# Designing a minibinder against UPF0225 protein E1261_15565

The target was the bacterial UPF0225 protein E1261_15565.

Target sequence: MLSARCPCGLPATYADCCGALHDGRRTASTAEQLMRSRYSAFVVGDTAYLLRTWHSTTRPPLLELSPNIRWTGLEILATTDGTAFHTEGTVSFRATYRGGSQQENSHFTREHGEWTYVAPAS

Starting binder: QIIKSPIPKKDVTIDNFKDKVREELEKYLKKNGLKKEEKKLKKAKYLQIFGYSKGDYIYPRLILQ

In silico complex, binder last:
């Protein structure tokens, strides 16, 4: 796992990519980076990471991930704002799994200086 | 699959969450005549729940297998 290519699709190992965010060695610099790290958290089952990167006003009371979902890829379709110099942004993506896909245009904001996932934008 | 039937937070506990989400989804599918989806829900072996909350409601998002 640590030497495997990161699930997010960037050309880096998990350890050097999203794993660094999951471990707390780094924080997301952009909304897209946060979105990619959250996808990887779904793949590896890191619910603690998902909850701590959820905006406090929209964090669900319970998050349950099934070990039987086989995620197969992530495609970033579009972004608005969300750069290192912004406090808000959106990331539109398609995440695929065996038997289906999930598409969302997700809204992100900074909370206490850190990027967090808020909710679907539309 | 995405459910558009929000669930009041006051009706939800850790112990009843999965049952409450399934119940509200069943009501929504029946109300909207979505029989194929209703059959799929009855047959589903696994349920992944990852929604968001807003105000007094939870907006479930589900993967069924």
């Amino acid at each position: 796992m640590l030497s495997a290519r990161c699930p997010c699709g960037l050309p880096a190992t998990y350890a050097d990519c999203c794993g660094a965010l999951h471990d707390g060695r780094r924080t997301a610099s952009t909304a897209e980076q946060l979105m990619r790290s959250r996808y990887s958290a779904f793949v590896v089952g890191d619910t603690a990471y998902l909850l701590r990167t959820w905006h406090s006003t929209t964090r669900p009371p319970l998050l349950e991930l099934s070990p039987n979902i086989r995620w197969t890829g992530l495609e970033i379709l579009a972004t608005t704002d969300g750069t290192a110099f912004h406090t808000e942004g959106t990331v539109s993506f398609r995440a695929t799994y065996r038997g289906g896909s999930q598409q969302e245009n997700s809204h992100f904001t900074r909370e206490h200086g850190e990027w967090t996932y808020v909710a679907p934008a539309s | 699959q995405i459910i558009k039937s929000p669930i009041p937070k006051k009706d939800v506990t850790i112990d009843n969450f999965k049952d409450k989400v399934r119940e509200e989804l069943e009501k929504y599918l029946k109300k909207n005549g979505l029989k194929k989806e209703e059959k799929k829900l009855k047959k589903a072996k696994y349920l992944q729940i990852f929604g968001y909350s807003k105000g007094d409601y939870i907006y479930p998002r589900l993967i069924l297998q």

All structures and binding effects described here were inferred by computation, not observed in experiments.

## The binder's first strand and helix

The P6K+S53L variant was predicted to bind more strongly than the starting design and became the incumbent. The start had no reliable binding mode. Now L53, in the binder's first strand, packed against target T58 and shared a backbone hydrogen bond with it. K6, in a loop, made no lasting contact, so leucine seemed the likelier contributor, though neither mutation was tested alone.

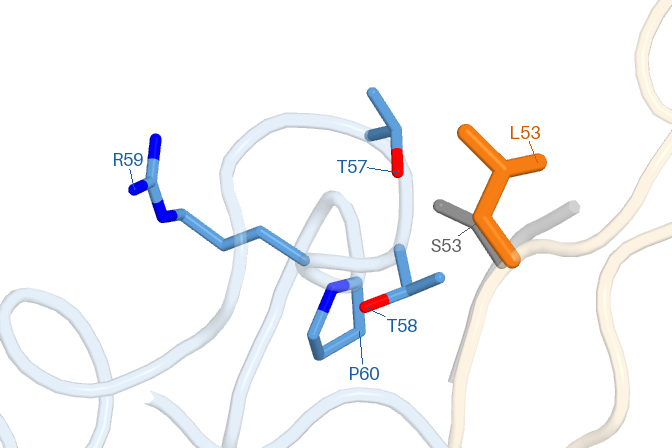
S53L beside target T57, T58, R59 and P60, with the old side chain gray, the new one orange and target residues blue. The close-ups each come from a single predicted structure, whose polar contacts are dashed; the text follows the consensus of the predictions, so the two can differ.

The modelled interface for F17W+I49L was far worse than the incumbent's. Binder F17, in the helix, had rested on target P61 and L62, while binder I49, in the first strand, had paired its backbone with target E64. With both changed, no dependable pose emerged.

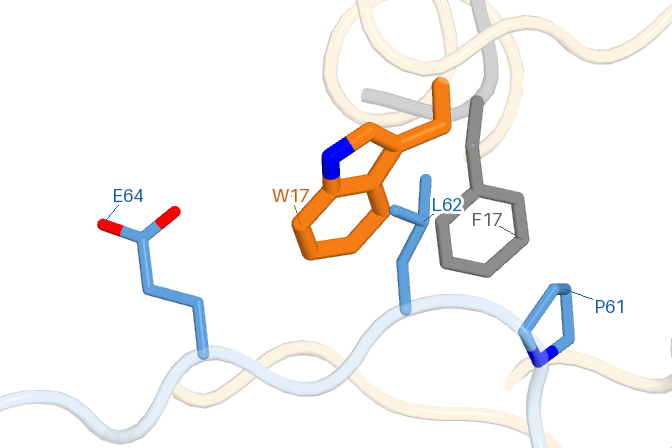
F17W near target P61, L62 and E64.

Carrying I49M+L53P, the binder was expected to attach far less firmly, and its placement became uncertain. Both positions had made backbone hydrogen bonds to the target. Proline lacks an amide hydrogen and distorts strands, so it may have disrupted the pairing with target T58.

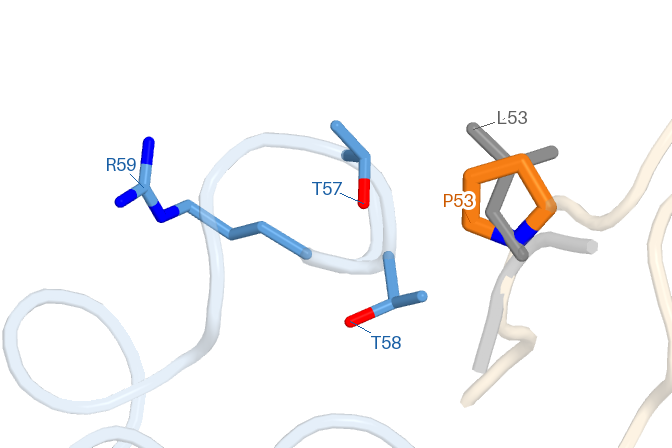
L53P near target T57, T58 and R59.

All told, I14P+F17Y+F50R was predicted to bind far more weakly, without a credible pose. Binder I14 and F17 had covered target P61, and binder F50, in the first strand, had lain against target Q102. All three nonpolar contacts were altered at once, obscuring the cause.

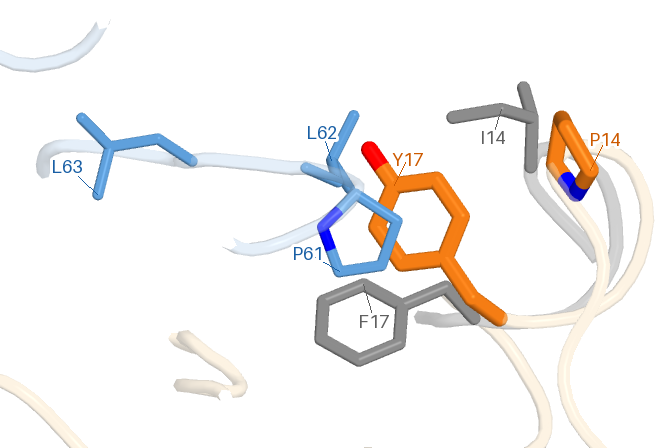
F17Y and I14P near target P61, L62 and L63, with the variant overlaid on the incumbent's pose.

For F17H+K18I+L53F, the computed interface was far poorer and could not be placed reliably. The mutations made the helix's contact with target P61 and L62 more polar, removed the charge that bridged to target E64, and enlarged the side chain at target T58. Any of these could have hurt.

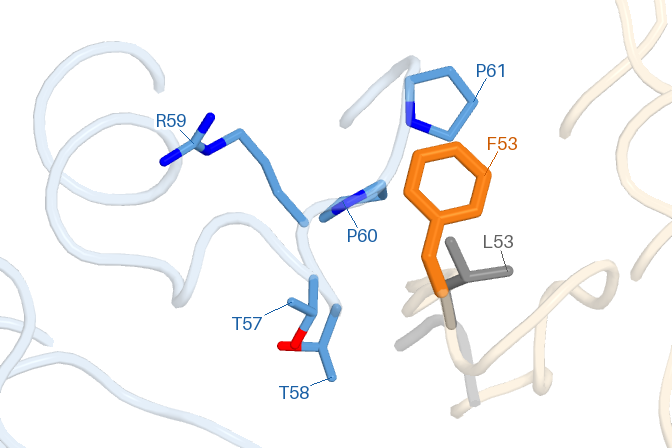
L53F near target T57, T58, R59, P60 and P61.

With K18R+F50D, the binder was expected to hold more firmly, and this variant became the incumbent. Binder R18 kept the salt bridge to target E64 and now packed against it instead of target L62, as arginine's long, flat-tipped side chain allows. Binder D50 lay against target F42, whereas F50 had met target Q102. Binder Q65 also gained a hydrogen bond to the backbone of target R98.

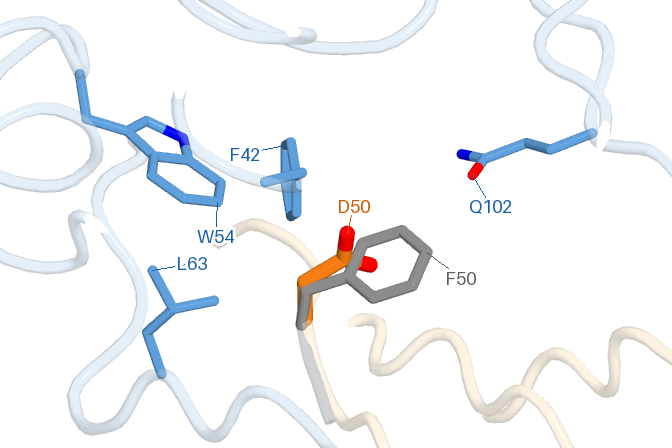
F50D among target F42, W54, L63 and Q102.

## The second strand and its surroundings

L34K+R61K was predicted to bind far more weakly, with no trustworthy pose. Binder L34, in a loop, had no stable target contact, but binder R61, in the second strand, had formed a salt bridge with target E104. Lysine keeps the charge, so arginine's reach and hydrogen-bonding geometry may have mattered, although an effect of L34K on folding remained possible.

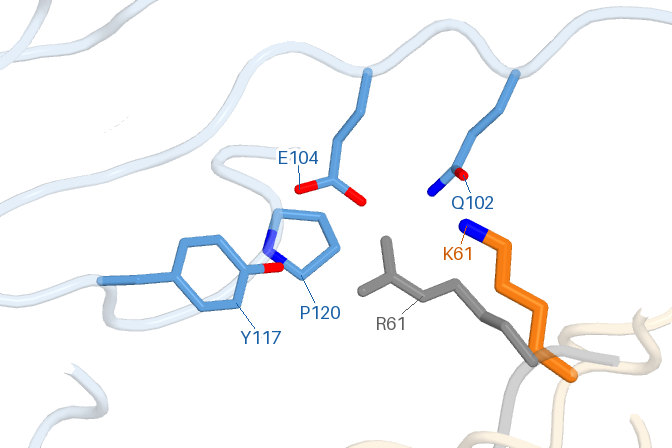
R61K near target Q102, E104, Y117 and P120, with the variant overlaid on the incumbent's pose.

The modelled interface for T13S+I63L was worse than the incumbent's. Binder loop position 13 stayed clear of the target, and binder L63, in the second strand, met target I69, W71 and Y97 just as isoleucine had. Binder D50 shifted from target F42 to target L63. These contacts did not explain the decline.

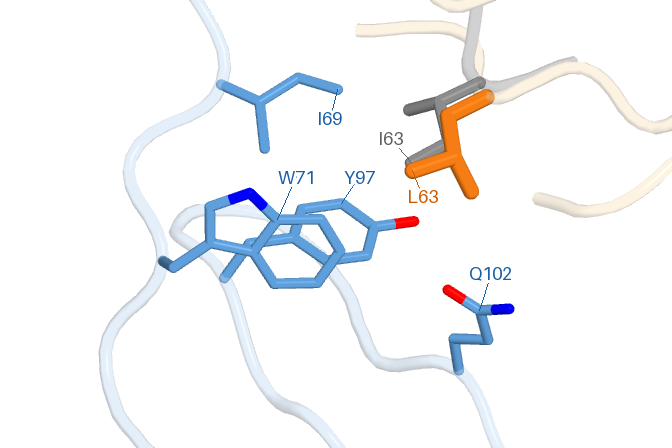
I63L against target I69, W71, Y97 and Q102.

Carrying Q1L+Q48F, the binder was expected to attach less firmly. Its first residue lost only a faint contact with target Y97. In the first strand, Q48 had packed against target L65 and I69 and hydrogen-bonded to the backbone of target S66. F48 met target F42 and L65 but could not make that bond, a plausible cost.

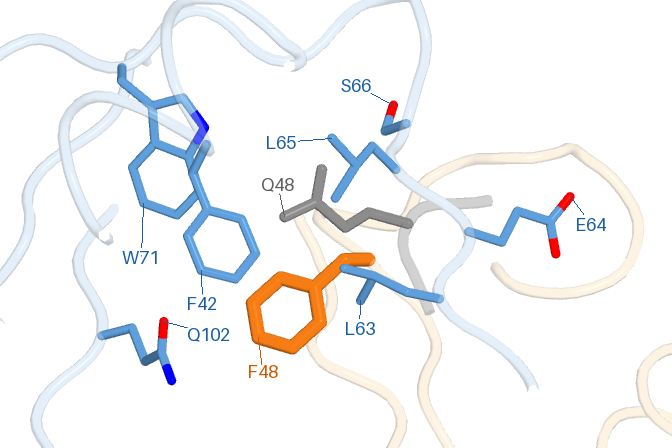
Q48F among target F42, L63, E64, L65, S66, W71 and Q102.

Overall, I14A+I49M+I63L was predicted to bind far more weakly, and no reliable pose remained. Binder I14 had only grazed target P61, while the other two mutations altered the residues at target E64 and at the patch around target W71. Alanine might have loosened the helix's packing, but the cause was unresolved.

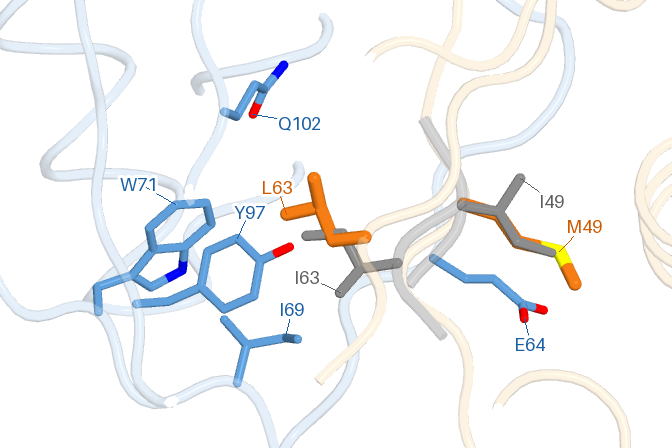
I63L and I49M near target E64, I69, W71, Y97 and Q102.

For I49T+R61K, the computed interface was far poorer and its pose uncertain. Threonine placed a small polar side chain on the backbone paired with target E64. This second setback involving R61K added to the suspicion that target E104 preferred arginine.

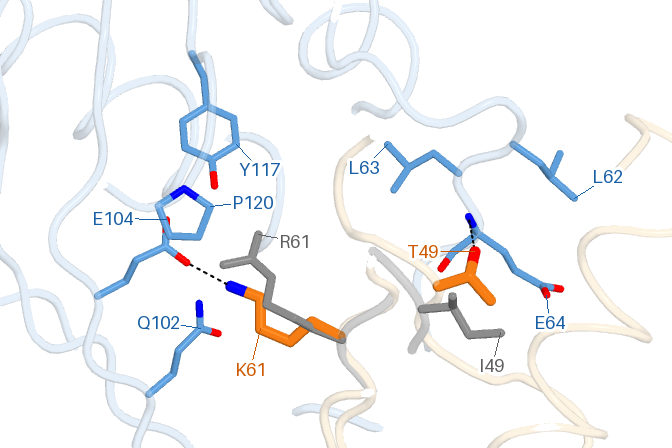
R61K and I49T near target L62, L63, E64, Q102, E104, Y117 and P120, with the variant overlaid on the incumbent's pose.

## Packing along the target's proline-rich loop

With I49M+L62V, the binder was expected to attach far more firmly, and the variant became the incumbent. Binder M49 kept the backbone bond to target E64 and added packing against it, perhaps because methionine is long and flexible. Binder position 62, in the second strand, made no lasting target contact before or after. Binder D50 moved from target F42 to W54, and binder I2 left target Q102. Since I49M had also appeared in two unfavorable variants, its value evidently depended on the accompanying mutations.

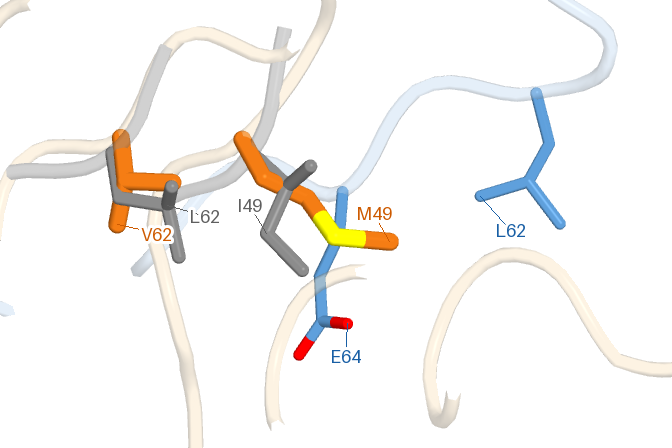
I49M and L62V, shown with target L62 and E64.

F17W+R61N was predicted to bind more weakly. Binder W17 kept target L62 but lost P61. Binder N61, short and neutral, merely brushed target Q102, giving up arginine's salt bridge to target E104 and hydrogen bond to target Y117. Binder M49 also stopped packing against target E64. The pose survived, so neither F17 nor R61 was strictly required for one.

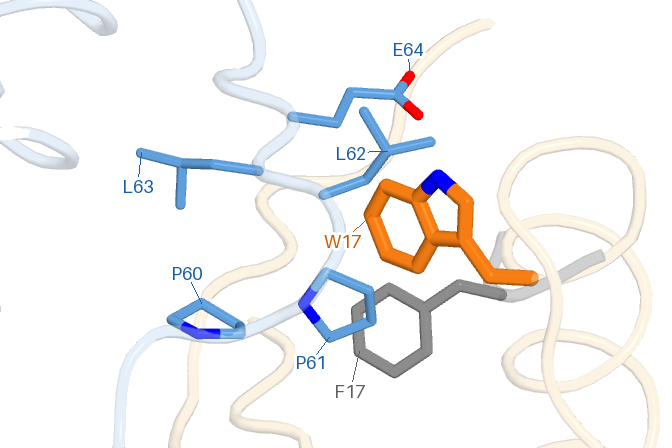
F17W near target P60, P61, L62, L63 and E64.

The modelled interface for L25A+I58F+I63L was better, making it the incumbent. Binder F58, in the second strand, covered target P60 as well as P61, consistent with the way aromatic rings stack on proline. Binder L63 kept target W71 and Y97 but lost I69, and helix position 25 stayed out of contact. Binder F17 gained target L63, and binder L53 gained target R59. I58F was a plausible source of the improvement, but was not isolated.

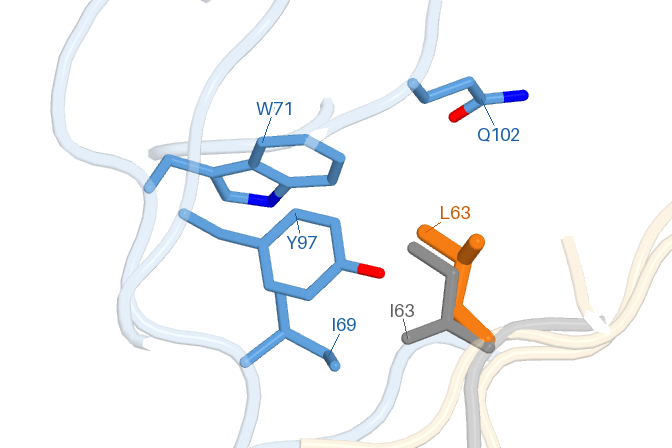
I63L against target I69, W71, Y97 and Q102.

## Around target E64 and E104

Carrying R18K+M49V+G51F, the binder was expected to attach far less firmly, with no dependable pose. Both binder side chains packing on target E64 were shortened. Binder G51, in the first strand, had sat in light contact with target W54, T58 and P60, where a phenyl ring may not have had room.

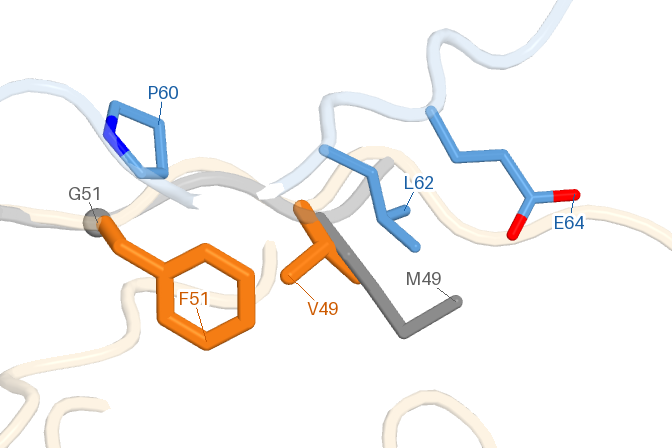
G51F and M49V near target P60, L62 and E64.

On balance, R18L+Y46W was predicted to bind more weakly. Binder W46, in a loop, extended tyrosine's contact with target P67 to E64 and S66, and binder L47 gained a backbone bond to target E64. Binder L18 packed against target L62 and E64 but could form no salt bridge, while binder F17 and M49 each lost some packing. These losses may have outweighed the gains.

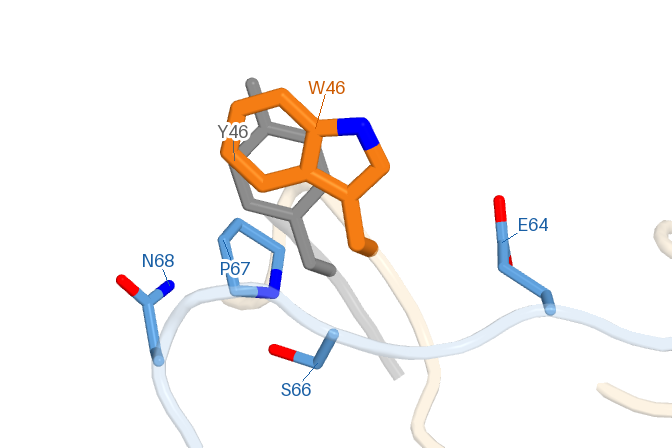
Y46W near target E64, S66, P67 and N68.

For L47H+R61I, the computed interface was far poorer and had no credible pose. Binder L47, in a loop, had only skimmed target E64, L65 and S66. Isoleucine at binder position 61 could not replace arginine's polar bonds to target E104 and Y117, which seemed the likelier problem.

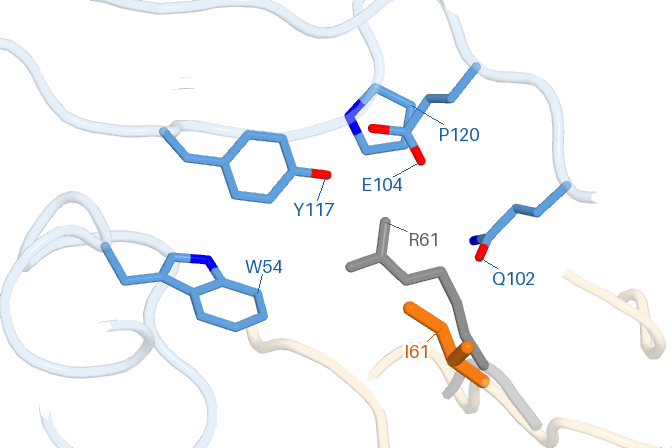
R61I near target W54, Q102, E104, Y117 and P120, with the variant overlaid on the incumbent's pose.

## What the target wants from a binder

The best design carried P6K, K18R, L25A, I49M, F50D, S53L, I58F, L62V and I63L. It had a confidently modelled interface and was predicted to bind far better than the start.

Final binder: QIIKSKIPKKDVTIDNFRDKVREEAEKYLKKNGLKKEEKKLKKAKYLQMDGYLKGDYFYPRVLLQ

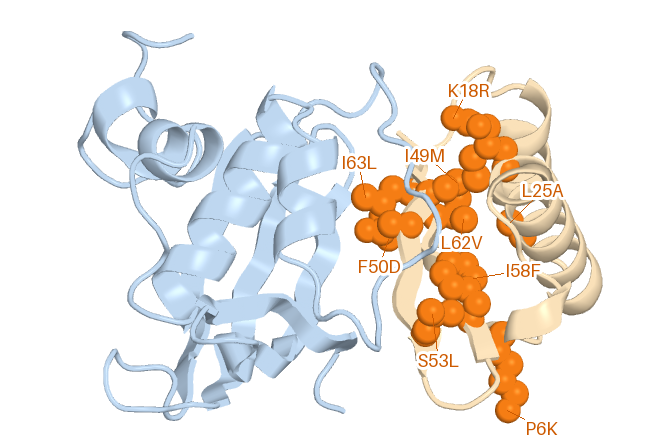
The final complex, with the target pale blue, the binder pale orange and side chains that differ from the start as orange spheres.

The predictions favored a first strand whose backbone paired with target T58 and E64, through binder L53 and M49. They favored nonpolar cover for target P60 through L63, from binder I14, F17 and F58, and an aliphatic side chain at binder position 63 against target W71 and Y97. Binder Y46 on target P67, D50 on target W54, and Y52 on target A119 and P120 extended the packing.

Among polar contacts, the predictions favored binder R18 at target E64 and binder R61 at target E104 and Y117. Glutamines at binder positions 48 and 65 supplied hydrogen bonds to the target's backbone, at S66 and at I69, R70 and R98 respectively.

They disfavored variants that replaced binder F17, Q48 or R61, removed the charge at position 18, or introduced proline at 14 or 53 or bulk at 51. Because every variant combined mutations, these preferences remained inferences.